# Nanobody design against a Nitrospiraceae ACT domain-containing protein

Target, an ACT domain-containing protein from Nitrospiraceae bacterium: MVVASGYIEVNGRHNVGKILNELKIRSIGIDDISEDRIMFLMERENIDVIKSEIGLLKSIGDVRNVHLTYYSNEER

Starting nanobody (numbered sequentially along the chain, like the target): QVQLVESGGGLVQPGRSLRLSCAASGYDISLYRAAWYRQAPGKQRELVASITAFGRTNYADSVKGRFTISRDNGKNTVYLQMNSLKPEDTAVYYCNVGRSAYWGQGTQVTVSS

Structure prediction before any mutation:
């Protein structure tokens, strides 16, 4: 298991709710919401899955950027 | 409209237990970080316990082994079980979801001999 945290920059505050729904569908945890940024948490089997999901998040409409800030291996 | 309502506070003798509840309404908090903070008179608000969306917990050193944070996502509720209470635990306890996003109004806990 790998735990990763990061944040999403959203184009306009009014789009934050839409992006939160996308995160919920993908079972991505939410650590904080501040203005047009959403601080997220992922727990996945390996870093390659996390990198793939980051790529998919970047393709969502009204997502300006996605940044991975930290990851570490976690034991069960 | 998101509302967080704390309950379970009160006046108790040292060594007793209390269970705080934080019920969320108007919003599903199951994928959010949740936490309990406390503020005693004349002191800054401090983190007591936090729980991630995935169930990982963290505690202030002063409460480790005595307090337990938990969540029941089916009830949209976060709990703080407080055992072996001490006078130093006297404070207003606040529920927090999403770190900067949502705060409850607080519930008073008083531990007095």
């Amino acid at each position: 298991m790998v735990v990763a945290s990061g944040y999403i920059e959203v184009n306009g505050r009014h789009n934050v709710g839409k992006i939160l729904n996308e995160l919920k569908i993908r079972s991505i945890g939410i650590d904080d919401i501040s203005e047009d940024r959403i601080m997220f948490l992922m727990e996945r089997e390996n870093i390659d899955v996390i990198k793939s999901e980051i790529g998919l998040l970047k393709s969502i409409g009204d997502v300006r950027n996605v940044h991975l800030t930290y990851y570490s291996n976690e034991e069960r | 409209q998101v509302q967080l309502v704390e309950s379970g506070g009160g006046l108790v003798q040292p060594g007793r237990s209390l269970r705080l509840s934080c019920a969320a309404s108007g919003y599903d908090i199951s994928l959010y970080r949740a936490a309990w903070y406390r503020q005693a008179p004349g002191k800054q608000r401090e983190l007591v316990a936090s729980i991630t969306a995935f169930g990982r917990t963290n505690y202030a050193d002063s409460v480790k082994g005595r307090f337990t944070i938990s969540r029941d996502n089916g009830k949209n509720t976060v709990y703080l079980q407080m055992n072996s209470l001490k006078p130093e635990d006297t404070a207003v306890y606040y529920c927090n979801v999403g770190r900067s996003a949502y705060w409850g109004q607080g519930t008073q806990v008083t531990v007095s001999s």

Nothing was measured at the bench; all structures and effects on binding are a model's predictions.

## The strands around target Asp32 and Leu41

The first step was Ser100→Lys in the binder's CDR3, and the predicted binding call was a loss. Serine had made two hydrogen bonds to target Asp32, one through its backbone. Lysine kept the backbone bond but otherwise only lay against the aspartate, forming no salt bridge despite the opposite charges. A short hydroxyl side chain probably reached this carboxylate better than a long, flexible one. The starting design remained the running best.

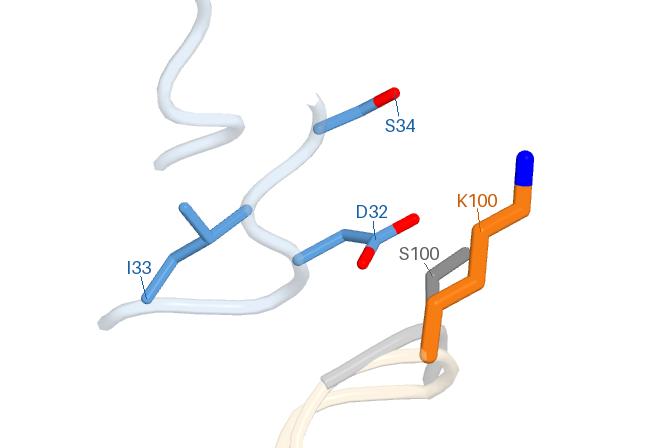
Ser100→Lys beside target Asp32, Ile33 and Ser34, with the old side chain gray, the new one orange and target residues blue. These views use one predicted model apiece and draw its polar contacts as dashes; the text follows the consensus of the predictions, so the two can differ.

The binder pair Tyr32→Asp/Ser100→Ala was predicted to be strongly affinity-reducing. Tyr32, in CDR1, had rested on target Ile30 and Ile33, while Ser100 had bonded to target Asp32. The variant could not be placed on the target with confidence, so its contacts were unknown. A charge facing two isoleucines and the removal of the serine hydroxyl were both plausible costs, but they could not be separated. Neither substitution was kept.

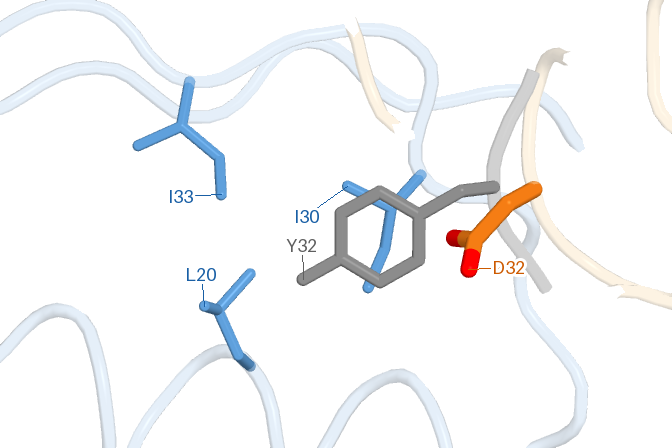
Tyr32→Asp with target Leu20, Ile30 and Ile33.

The Phe54→Asn variant, altered in CDR2, was expected to bind the target far worse. The phenyl ring had covered target Gly29, Leu41, Met42 and Glu43, and without it no reliable binding pose emerged. A small polar amide presumably could not replace a broad hydrophobic surface lying across these strands. Phe54 stayed.

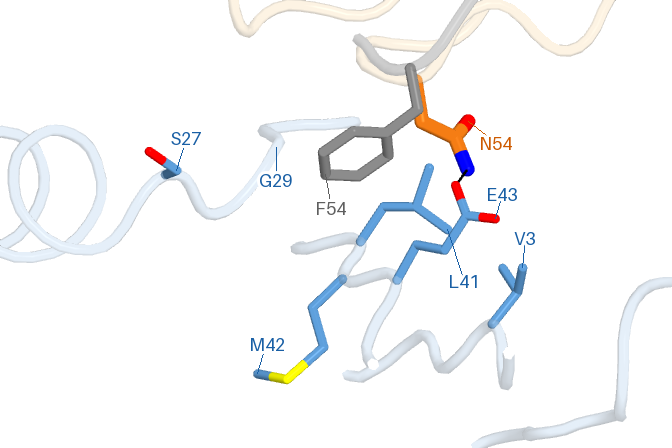
Phe54→Asn with target Val3, Ser27, Gly29, Leu41, Met42 and Glu43.

## CDR1 and the target's Lys24 helix

Against the target, Asp28→Gln made for a worse binder in the model. The binder's aspartate had formed a salt bridge with target Lys24, which the neutral glutamine hardly reached. Binder Arg56 also lost its salt bridge to target Glu43. The result suggested that a negative charge opposite the lysine was useful, and the substitution was dropped.

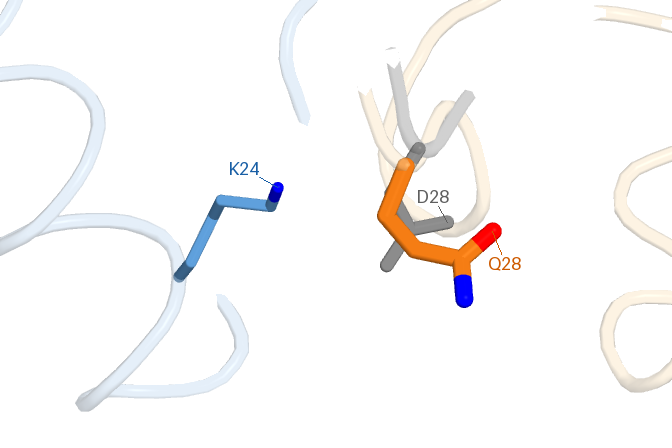
Asp28→Gln with target Lys24.

Tyr32→Phe left the nanobody a stronger predicted binder. Both rings sat against target Ile30 and Ile33, so the contacts at this position did not explain the gain. Removing a hydroxyl may have suited the nonpolar surroundings, or the benefit may have been indirect, since binder Tyr27 gained a hydrogen bond to Asn21 on the target helix. This variant became the running best.

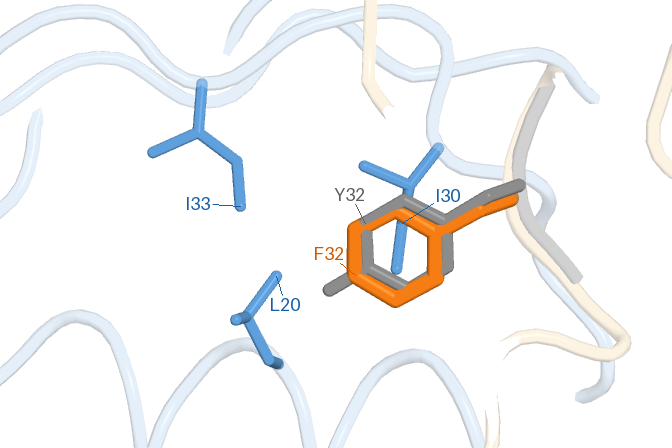
Tyr32→Phe with target Leu20, Ile30 and Ile33.

The next variant, Leu31→Asn, showed a gain in computed affinity. The binder's leucine had leaned on target Lys24 and made a main-chain hydrogen bond with target Ile30. Asparagine preserved both contacts and added hydrogen bonds to Lys24 and to the backbone of target Ile28. Its short amide can both donate and accept, which apparently suited the polar groups where the helix gives way to a loop. Asn31 was carried forward.

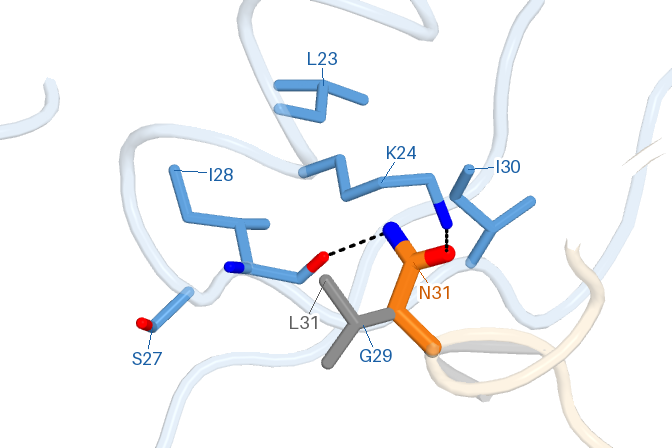
Leu31→Asn with target Leu23, Lys24, Ser27, Ile28, Gly29 and Ile30.

For Asp28→Glu/Gly98→Ala, the predicted binding call was a gain. Binder Glu28 retained the salt bridge and backbone hydrogen bond that aspartate had by then been making with target Lys24, though it lay less closely against the lysine. In CDR3, Gly98 had only grazed target Asp31, Asp32 and Ile33, whereas alanine settled against the last two. Elsewhere, binder Tyr27 came to rest on Lys24 and binder Phe32 lost contact with Ile33.

The new methyl group may have filled a small gap while the acid preserved the charge pair, but neither substitution was tested alone. Both entered the running best.

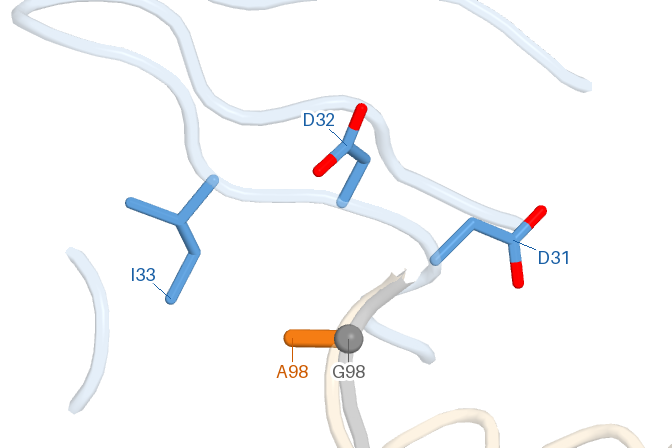
Gly98→Ala with target Asp31, Asp32 and Ile33.

## CDR1 along the target's Ile30 strand

Arg33→Val was affinity-reducing according to the model. Like the binder's arginine, valine made a main-chain hydrogen bond with target Ile30 and touched target Asp31, and binder Phe32 even regained its contact with target Ile33. The contacts therefore did not account for the loss. A positive charge near the acidic Asp31 and Asp32 may have helped even without a salt bridge. Arg33 was retained.

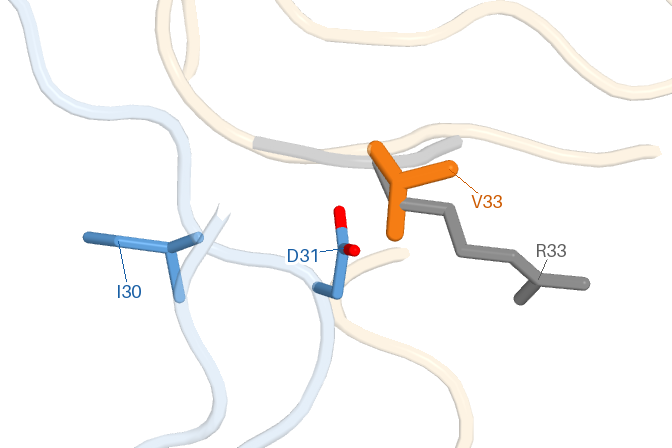
Arg33→Val with target Ile30 and Asp31.

The Phe32→Tyr variant, a reversion in the binder, was predicted to bind about equally well. Either ring lay on target Ile30. The earlier advantage of phenylalanine did not reappear now that positions 28, 31 and 98 had changed, which argued against a general penalty for the hydroxyl. The running best kept Phe32.

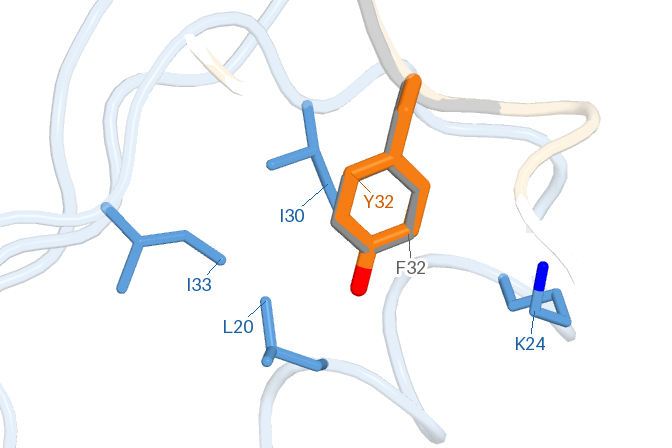
Phe32→Tyr with target Leu20, Lys24, Ile30 and Ile33.

Asn31→Arg made for a poorer modelled binder. Arginine kept the main-chain bond to target Ile30 and the contact with target Lys24, and it reached target Ser27, hydrogen bonding to it. However, it gave up asparagine's hydrogen bonds to Lys24 and the target's Ile28 backbone. The one new bond seemingly did not repay those losses, and a positive charge beside the lysine may have added to the cost. Asn31 stayed.

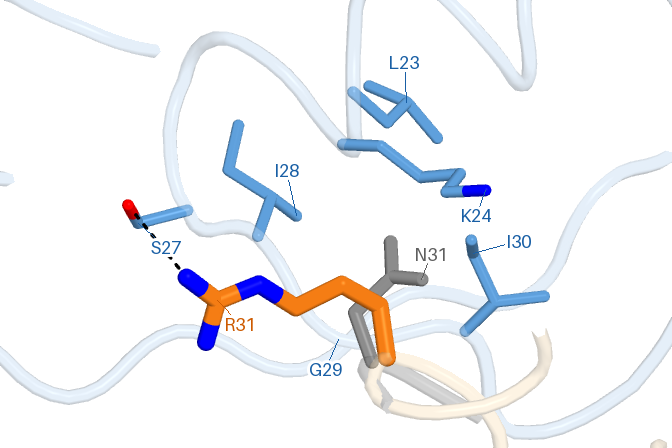
Asn31→Arg with target Leu23, Lys24, Ser27, Ile28, Gly29 and Ile30.

Asn31→Leu/Ser100→Pro left the nanobody a much weaker binder in the prediction. Leucine touched target Lys24 and Ser27 and kept the main-chain bond to Ile30, but lost both of the amide's hydrogen bonds. Proline, which has neither a hydroxyl nor a backbone NH, lost both bonds to target Asp32 and rested on target Ser34 instead.

The neighbors shifted as well. Binder Tyr27 lost its contact with Lys24, and binder Glu28 its backbone bond to that residue. Binder Arg99 traded a main-chain bond with target Asp31 for a backbone bond to Asp32. Leucine had already fared worse than asparagine at position 31, but proline's share of this large loss was not isolated. The pair was discarded.

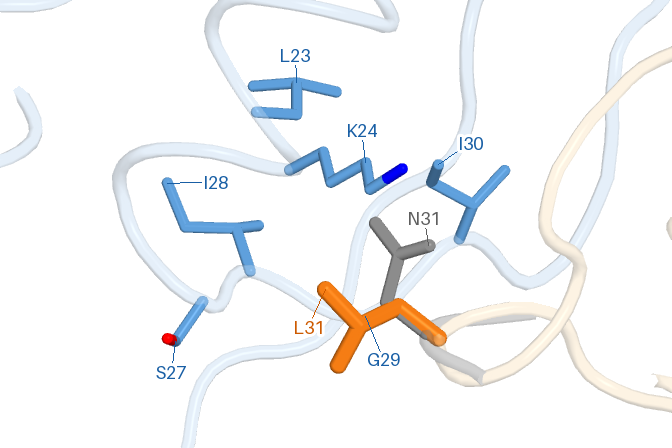
Asn31→Leu with target Leu23, Lys24, Ser27, Ile28, Gly29 and Ile30.

## CDR2, CDR3 and the target's acidic residues

The Phe54→Val/Arg99→Tyr variant showed a large loss in computed affinity. In the running best, binder Phe54 covered the target patch around Leu41, while Arg99 made a main-chain bond with target Asp31 and lay against Asp32 in a salt bridge. The model found no trustworthy arrangement for the variant. Shrinking the ring and removing the charge could each have hurt, and the earlier Phe54→Asn result made position 54 a suspect without clearing position 99. Both original residues were kept.

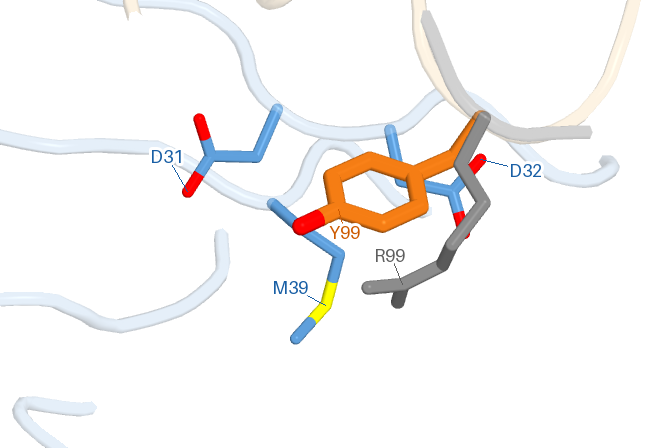
Arg99→Tyr, with the variant laid onto the earlier design's pose, beside target Asp31, Asp32 and Met39.

The predicted binding call for Phe32→Leu/Arg56→Val was a loss. Leucine still touched target Ile30, as the binder's ring had. In CDR2, Arg56 had formed salt bridges with target Glu43 and Glu74 and lain along the latter, albeit close to the like charge of target Arg76. Valine made no lasting contact with the target. Binder Tyr27 also lost its hydrogen bond to target Asn21, and binder Ala98 its contact with target Asp32.

Losing the reach to the glutamates was the most visible cost, though the smaller side chain at binder position 32 could have contributed. The running best was unchanged.

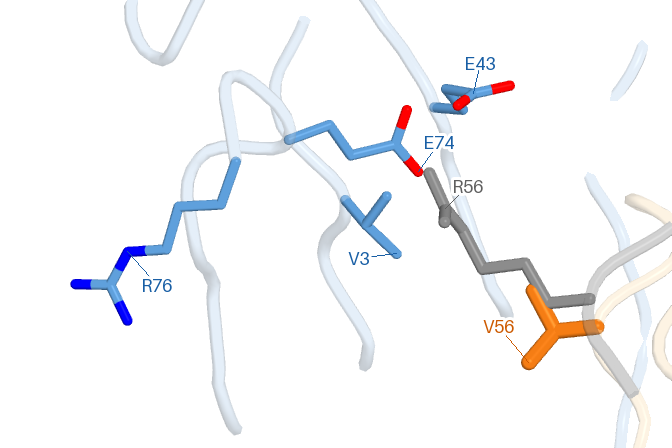
Arg56→Val with target Val3, Glu43, Glu74 and Arg76.

Ala98→Pro was predicted to be affinity-reducing. Proline touched target Asp32 and Ile33 just as alanine had, and the differences lay elsewhere. Binder Arg99 lost its main-chain bond with target Asp31 and its close fit against Asp32, picking up a contact with target Leu20. Binder Asn31 lost its hydrogen bond to target Lys24. Proline's constrained backbone probably pulled CDR3 out of its alignment with the target strand, and Ala98 stayed.

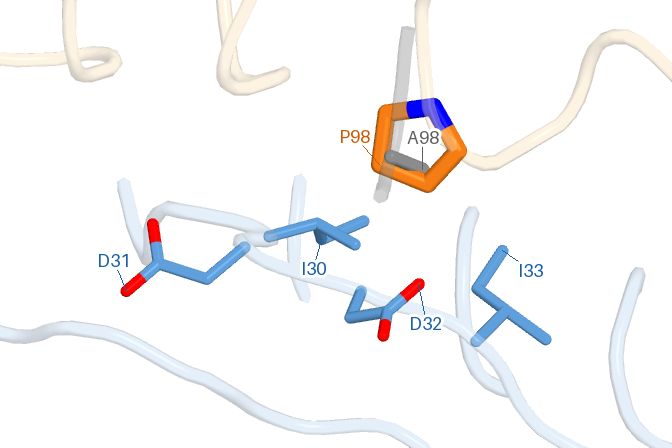
Ala98→Pro with target Ile30, Asp31, Asp32 and Ile33.

The Arg56→Tyr variant was expected to bind about as well as the running best. Tyrosine gave up both salt bridges, but lay against target Val3, Glu43 and Glu74 and hydrogen bonded to Glu43. It also removed the positive charge near target Arg76. These changes seemed to balance, suggesting that a large side chain able to reach the glutamates could serve without being charged. With no clear gain, Arg56 was retained.

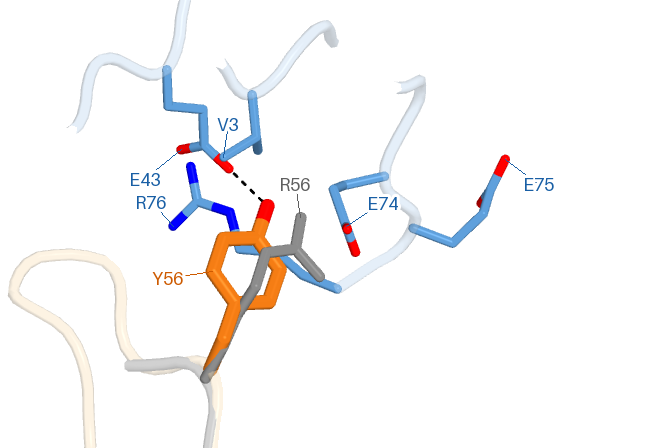
Arg56→Tyr with target Val3, Glu43, Glu74, Glu75 and Arg76.

Ala53→Thr, in CDR2, made for a worse binder in the model. Alanine had only brushed target Gly29, whereas threonine sat against it, so closer contact did not bring a better outcome. No lost interaction explained this, although a branched, polar side chain may have fitted poorly against the strand beside binder Phe54. The substitution was not kept.

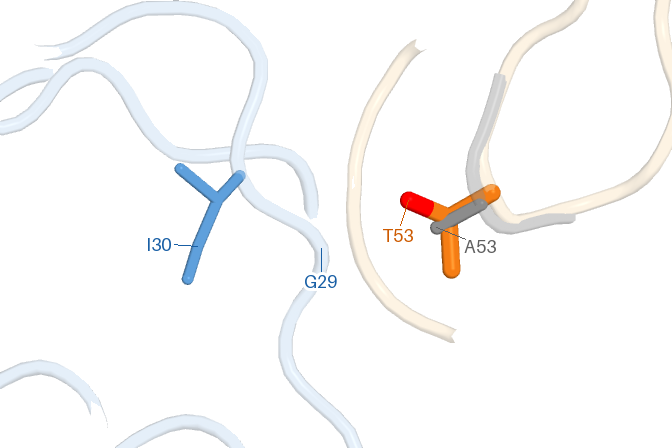
Ala53→Thr with target Gly29 and Ile30.

## The interface as a whole

The best design overall carried Asp28→Glu/Leu31→Asn/Tyr32→Phe/Gly98→Ala. It was predicted to bind far better than the starting nanobody, with a confidently modelled interface.

Final sequence: QVQLVESGGGLVQPGRSLRLSCAASGYEISNFRAAWYRQAPGKQRELVASITAFGRTNYADSVKGRFTISRDNGKNTVYLQMNSLKPEDTAVYYCNVARSAYWGQGTQVTVSS

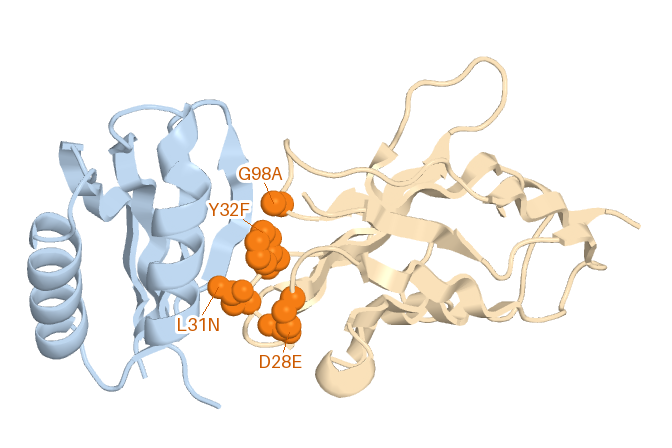
The whole final complex, with the target pale blue, the binder pale orange and the side chains that differ from the start as orange spheres.

At the target helix, the predictions favored an acid at binder position 28 to pair with Lys24, and a short amide at position 31 to bond with both Lys24 and the target's Ile28 backbone. Binder Tyr27 supported these by contacting target Asn21 and Lys24.

Along the target strand from Ile30 to Ile33, they favored designs with main-chain hydrogen bonds from binder positions 31, 33 and 99. Binder position 32 suited an aromatic ring over Ile30, with phenylalanine and tyrosine comparable in the improved design. The preferred residues around target Asp31 and Asp32 were arginine at binder position 33 and the CDR3 run of Ala98, Arg99 and Ser100, although Arg99 was never changed alone. Binder Ala101 and Tyr102 covered target Ile33.

In CDR2, the model favored Phe54 across target Gly29, Leu41, Met42 and Glu43, with Thr52 also on Leu41 and a small residue at position 53. Position 56 suited a large side chain able to bond to the target's glutamates, either arginine or tyrosine.

The predictions argued against neutralizing binder position 28, placing leucine or arginine at 31, putting valine at 33, enlarging Ala53 or Ser100, and introducing proline at 98. Both variants that lacked the ring at position 54 were among the largest predicted losses.